Student: The target is a flavodoxin-like domain-containing protein, possibly just one domain of it, and the starting design is a 94-residue minibinder.

Target: MDLEDTNMADNGNLLIGFGTETGNSELLAMDAHEKASSMGIESKCACLDEIESSDLMEAGYLIIVCSTWGDGEQPDNAQDLYDAVEELGDDDLSGVEFAVLALGDTAFDLFCEAGIQWDEVLESKGGKRFYDRIDCDTDYEDEAEEWIDAVLEQISS

Starting binder: SIYDREGAREYLRRKRAELDEILEEAEDREDRIRRLREFYEEVAELYEEFAEIYEELERSDEEEEERRRKLHVIADYLEFLEFLQELIERLINR

In silico complex, binder last:
């Protein structure tokens, strides 16, 4: 795995955090990190269980790639950080610009619920959405790639 | 049971830990690649085993709701094992 430790950027660079049980979000985050690098965008990519809420506060740009487990659950490796973010003050993420890539399965009633929760909580704590969340089903690959390209283009412009 | 969703979650975590152990314990690049290739073969065999279970369930005459539930759990194993194959390939090739 090409991912680095979670010593987070504190100078306005890009943080890419992923949460997954089956690995799909991890691969997408690695792809986003690679593409950012090829575009001259300095980024860090880490599992959400390696990130503290204080690291989020210091991010300039934040991309969350998160899949939903079972019936609307956060992945185990995303739950603790999500809970910590829920406890933040209403403006603690001021200065953070974010976008969420959500993965799910329309076979379950709570489609993409984990990613929806991230998208809502980040905004509720003062983050500014700079690109609309995408909700991907199990055939996510082409949609996710296009979304990642668009998000990184937005960051670079 | 392989059809228990929490048991599946635990299985996936243990398999990921096996990969992490290879990366921590390998002595050098040659040893790492050798261990990764061995693990890849194990994962590929497991994938085929779960794929056969999936096909058998699809053709089974179990109640539709229970069959669908079981298929979703098996699909999680398949997705994870496919992820491991992809990750191992990337680790071998860098």
């Amino acid at each position: 795995m090409d991912l680095e430790d979670t010593n987070m950027a504190d100078n306005g660079n890009l943080l890419i955090g992923f949460g997954t049980e089956t690995g799909n979000s991890e691969l997408l985050a690695m792809d986003a990190h690679e593409k950012a690098s090829s575009m001259g965008i300095e980024s860090k990519c880490a599992c959400l269980d390696e990130i503290e809420s204080s690291d989020l506060m210091e991010a300039g740009y934040l991309i969350i790639v998160c899949s939903t487990w079972g019936d609307g659950e956060q992945p185990d490796n995303a739950q603790d950080l999500y809970d910590a973010v829920e406890e933040l003050g209403d403006d603690d993420l001021s200065g953070v610009e974010f976008a969420v890539l959500a993965l799910g399965d329309t076979a379950f009633d709570l489609f993409c619920e984990a990613g929806i929760q991230w998208d809502e909580v980040l905004e509720s704590k003062g983050g500014k959405r700079f690109y609309d969340r995408i909700d991907c089903d199990t055939d996510y690959e082409d949609e996710a790639e296009e979304w990642i390209d668009a998000v990184l283009e937005q960051i670079s412009s | 049971s392989i059809y228990d969703r929490e048991g599946a979650r635990e299985y996936l975590r243990r398999k990921r830990a096996e990969l992490d152990e290879i990366l921590e314990e390998a002595e050098d690049r040659e040893d790492r690649i050798r261990r990764l290739r061995e693990f890849y073969e194990e994962v590929a065999e497991l994938y085929e085993e779960f794929a056969e279970i999936y096909e058998e369930l699809e053709r089974s005459d179990e109640e539709e709701e229970e069959r669908r539930r079981k298929l979703h759990v098996i699909a999680d194993y398949l997705e994870f094992l496919e992820f491991l194959q992809e990750l191992i390939e990337r680790l071998i090739n860098r």

What is the site like?

Tutor: It is acidic, with patches of nonpolar surface. The target's loops supply E21, T22, G23, the aromatics W69 and F108, and the acids E73, D76 and D105. A helix adds N24, E26, L27, M30, D31 and E34. The binder faces them with helices 1 and 3. All the structures and outcomes we discuss are computed predictions, plausible but untested by experiment.

Student: Each mutant is built on the best design so far, the template. What does L12N do to the starting binder?

Tutor: It ranks worse. L12, in binder helix 1, rests against target T22, whereas asparagine makes no lasting contact. The salt bridge from binder R9 to target E73 also goes, as does R13's packing against target D76. A small polar side chain probably covers this spot poorly.

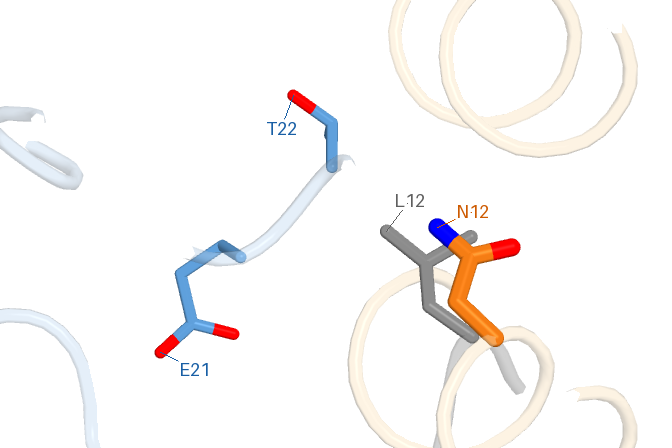
Binder mutation L12N beside target E21 and T22, with the old side chain gray, the new one orange and target residues blue. In every panel, a dashed line is a polar contact in that particular model; only those that persist from model to model count as bonds in the text.

Student: What about R16F, a turn further along?

Tutor: The modelled interaction gets much weaker. Binder R16 forms a salt bridge with target E26, and with phenylalanine there the binder cannot be placed reliably. Losing the charge pair is a likely cause, though there are no dependable new contacts to inspect.

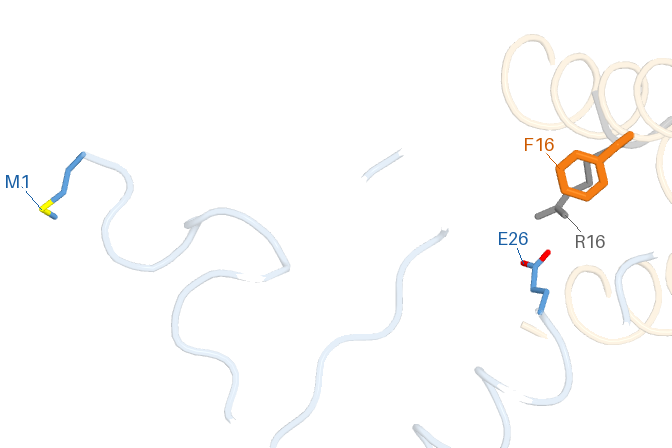
Binder mutation R16F with target M1 and E26.

Student: And I33V, in helix 2?

Tutor: The ranking is about the same, so the template stays. Neither isoleucine nor valine keeps a contact with the target here, and removing one methyl group seems to matter little.

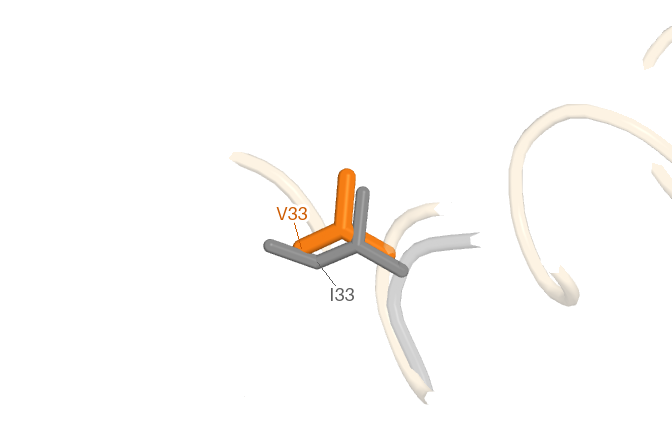
Binder mutation I33V, with no target residue near enough to show.

Student: How does R16E fare?

Tutor: It ranks far worse. The salt bridge to target E26 gives way to two negative charges close together, which should repel. Taken with R16F, this suggests that the positive charge is what suits binder position 16.

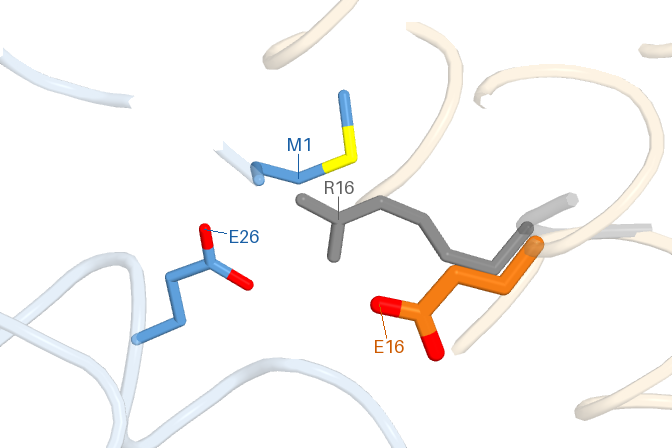
Binder mutation R16E with target M1 and E26.

Student: What happens with R5Y/L12M/E62L?

Tutor: The modelled interaction is essentially unchanged, and none of these is kept. Binder R5 touches target F108, while Y5 also reaches W69 and G70. Binder M12 retains target T22 and adds W69, and loop position 62 stays out of the interface. Binder R13 stops packing against target D76. Wider contact need not improve a design, although opposing effects could be hidden in this combination.

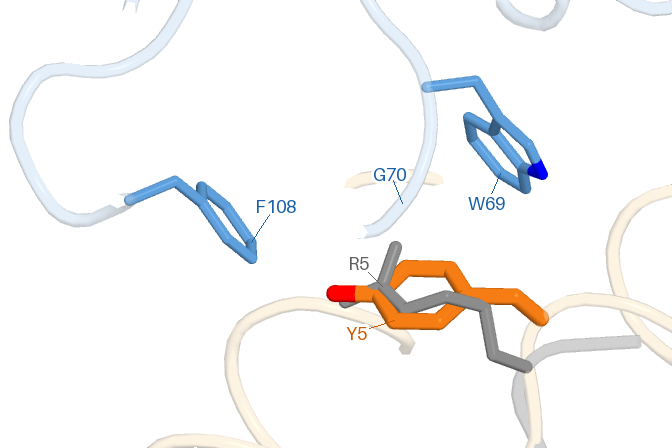
Binder mutation R5Y with target W69, G70 and F108.

Student: Over in helix 3, what does F80R do?

Tutor: This mutant ranks far worse. Binder F80 lies against target T22, and with arginine no trustworthy arrangement of the complex emerges. Presumably a flexible, charged side chain is a poor substitute for a ring covering the threonine.

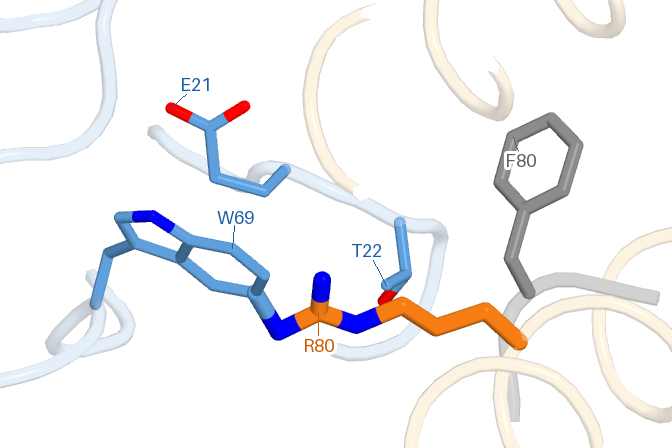
Binder mutation F80R with target E21, T22 and W69.

Student: And R90Q, near the end of that helix?

Tutor: It weakens the modelled interaction greatly. Binder R90 pairs with target D31, whereas neutral glutamine loses that salt bridge and only grazes target M30. This end of the interface appears to depend on charge pairing too.

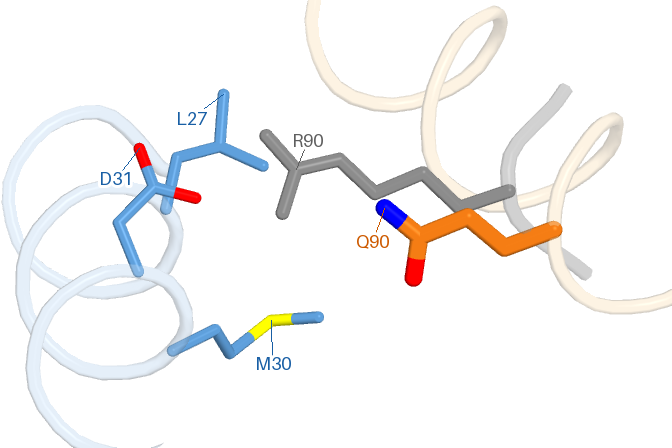
Binder mutation R90Q with target L27, M30 and D31.

Student: What does L12F give?

Tutor: A better ranking, and this mutant becomes the template. Binder F12 sits against target T22 just as leucine does, and R13 loses its packing against target D76, so the contacts alone do not explain the gain. A larger hydrophobic surface may fill the space better, which would fit the setback with asparagine.

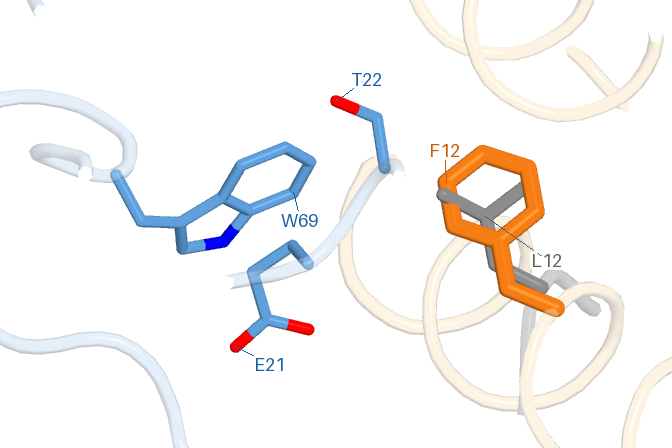
Binder mutation L12F with target E21, T22 and W69.

Student: With F12 in place, how does R68E/F80L/F83Y do?

Tutor: The modelled interaction gets weaker, so the template stands. Binder position 68 has no stable target contact either way, and L80 still meets target T22. Y83 keeps the phenylalanine's contacts with target T22, G23, E26 and L27 and adds a hydrogen bond to E26, while binder F12 gains target W69. Nothing there clearly accounts for the decline. A smaller residue at 80, a partly buried hydroxyl or extra negative charge could each cost something, but no single mutation can be blamed.

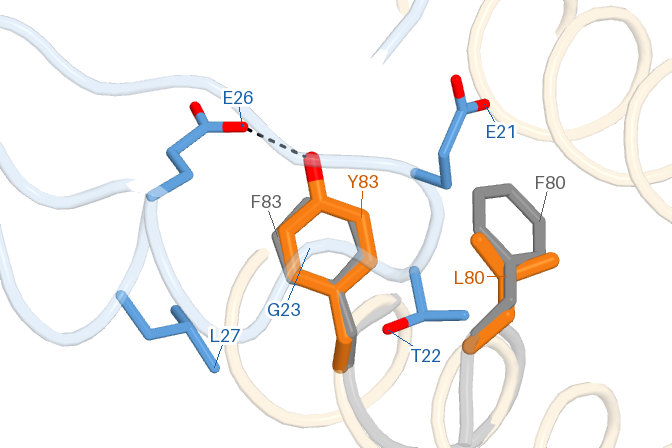
Binder mutations F83Y and F80L with target E21, T22, G23, E26 and L27.

Student: What about R5G/F12I/R68K?

Tutor: That ranks far worse. In this template, binder R5 lies against target W69 and G70, but glycine hardly reaches W69. I12 gives up the phenylalanine's contact with target T22 and merely brushes E21, and K68, like R68, has no steady partner. Packing is also lost between binder R9 and target E21, and between binder E79 and target N24. Reduced bulk along helix 1 is a plausible cause, though the mutations are not separated.

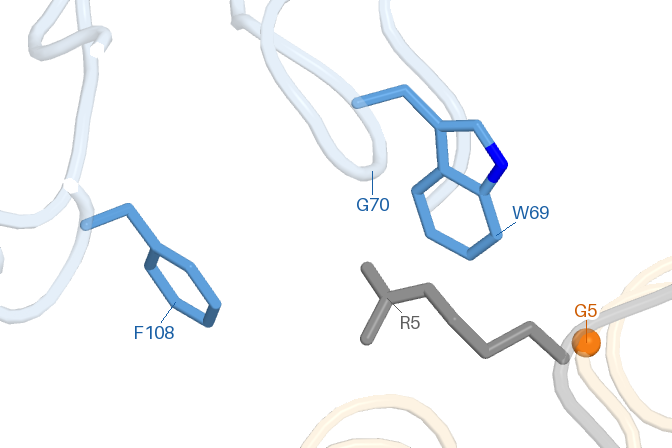
Binder mutation R5G with target W69, G70 and F108.

Student: How does R90K compare with the template?

Tutor: It ranks worse. Lysine trades the salt bridge to target D31 for one to E34 and leans on M30, while binder H72 loses its packing against target F108. Positive charge alone is apparently insufficient. Arginine's longer reach and broad guanidinium group may be what engage D31.

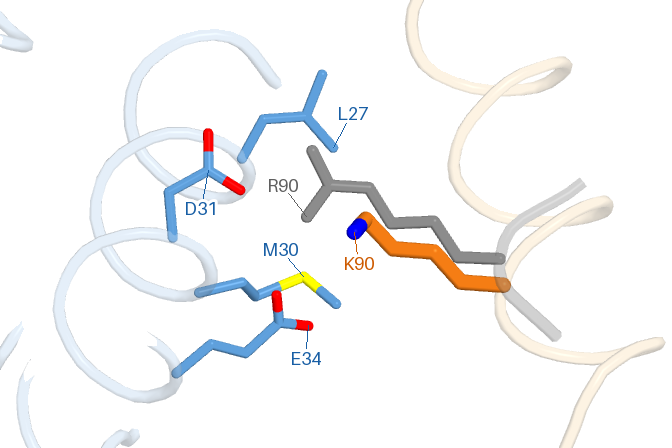
Binder mutation R90K with target L27, M30, D31 and E34.

Student: And F83I?

Tutor: The modelled interaction gets stronger, and I83 joins F12 in the template. Where phenylalanine contacts target T22, G23, E26 and L27, isoleucine contacts G23, N24 and L27. Binder L87 now reaches target L27 as well, although binder D76 loses target T22 and binder E79 loses its hydrogen bond to target N24. The compact, branched side chain may let helix 3 settle more snugly against the target helix.

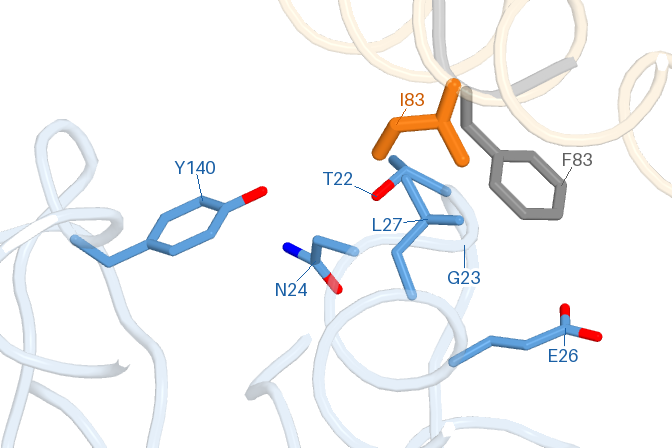
Binder mutation F83I with target T22, G23, N24, E26, L27 and Y140.

Student: What comes of R5Y/D76Y/Y77R?

Tutor: It ranks better, and all three mutations enter the template. Binder position 5 shifts from target W69 to F108. Binder Y76 keeps the aspartate's contact with target W69 and adds a hydrogen bond to D105, while position 77 makes no lasting contact before or after. Binder I83 gains target T22 and L87 gains target E26, but binder E79 loses its hydrogen bond to T22. Replacing an acid with a ring beside a tryptophan makes chemical sense on this negative surface, yet this mutant alone cannot assign the credit.

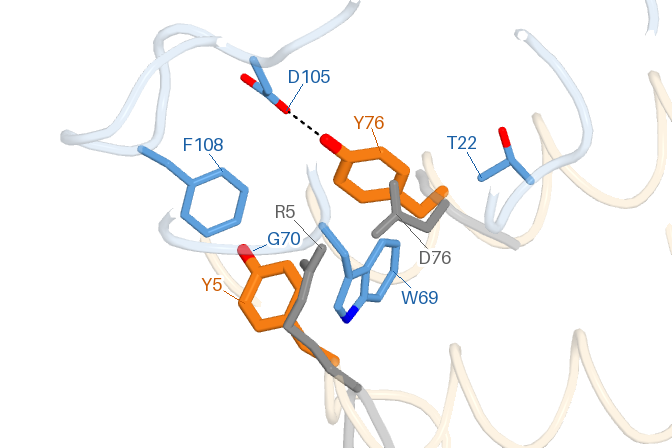
Binder mutations D76Y and R5Y with target T22, W69, G70, D105 and F108.

Student: What if Y5R puts the arginine back?

Tutor: Then the modelled interaction gets weaker, so Y5 stays. Tyrosine contacts target F108, whereas arginine touches W69, G70 and F108 and forms a salt bridge with target D71. Binder Y76 also gains F108. These added contacts do not explain the drop, but the reversal shows that tyrosine contributes in this template. Perhaps a ring suits the aromatic patch better, although the unchanged ranking of R5Y/L12M/E62L suggests that the accompanying residues matter.

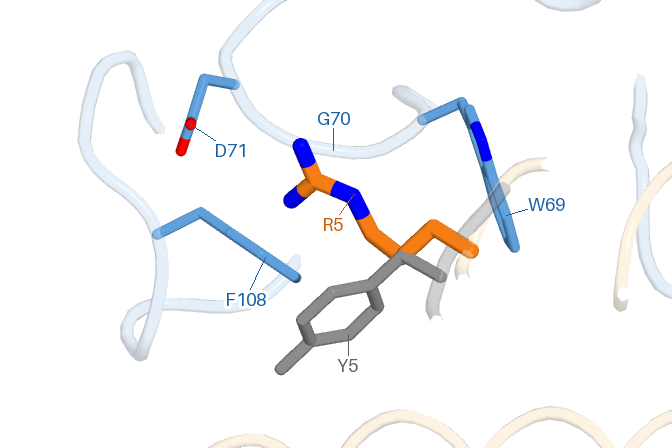
Binder mutation Y5R with target W69, G70, D71 and F108.

Student: And Y5W?

Tutor: It ranks about level with the template, which keeps tyrosine. Tryptophan retains target F108 and adds W69. Binder E6 is no longer near the like charge of target E73, but packing is lost between binder R9 and target D76, and between binder E79 and target T22. Either aromatic side chain seems acceptable.

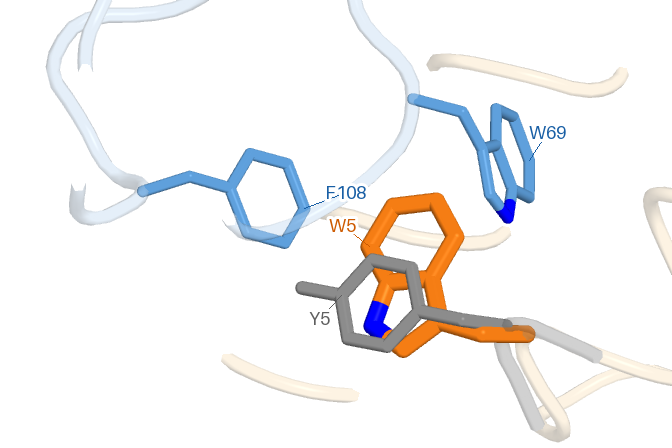
Binder mutation Y5W with target W69 and F108.

Student: Which design is best overall?

Tutor: The one carrying R5Y/L12F/D76Y/Y77R/F83I. It ranks far better than the start, and its interface is predicted with confidence.

Final binder: SIYDYEGAREYFRRKRAELDEILEEAEDREDRIRRLREFYEEVAELYEEFAEIYEELERSDEEEEERRRKLHVIAYRLEFLEILQELIERLINR

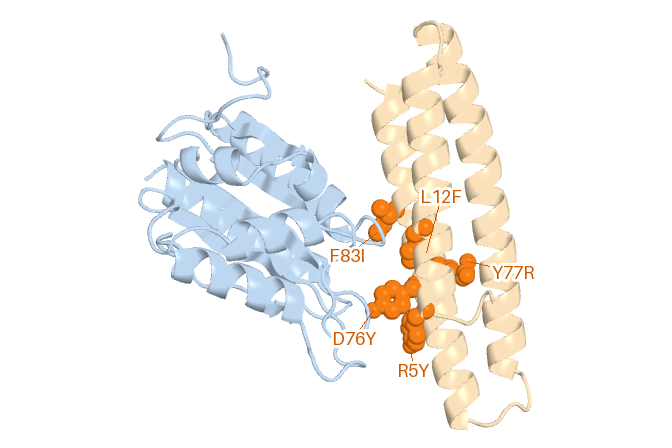
The final complex, with the target pale blue, the binder pale orange and side chains that differ from the start as orange spheres.

Student: So what does this target want from a binder?

Tutor: The predictions favor a hydrophobic center with arginines around it. Binder F12, F80 and I83 gather around target T22, and I83 and L87 cover target L27. A large ring suits position 12, while compact isoleucine does better than phenylalanine at 83. For the target's W69 and F108 patch, tyrosine or tryptophan works at binder position 5. Y76 also fits there and reaches target D105, though its own benefit is not isolated.

At the edges, the predictions favor binder R16 facing target E26, and R90 facing target D31 and E34. Binder R9 pairs with target E21, E73 and D76, and R13 with that same aspartate, but no mutant tests either. The things to avoid are losing the arginine at 16 or 90, even to lysine at 90, placing a small polar residue at 12 or an arginine at 80, and probably trimming positions 5 and 12 together.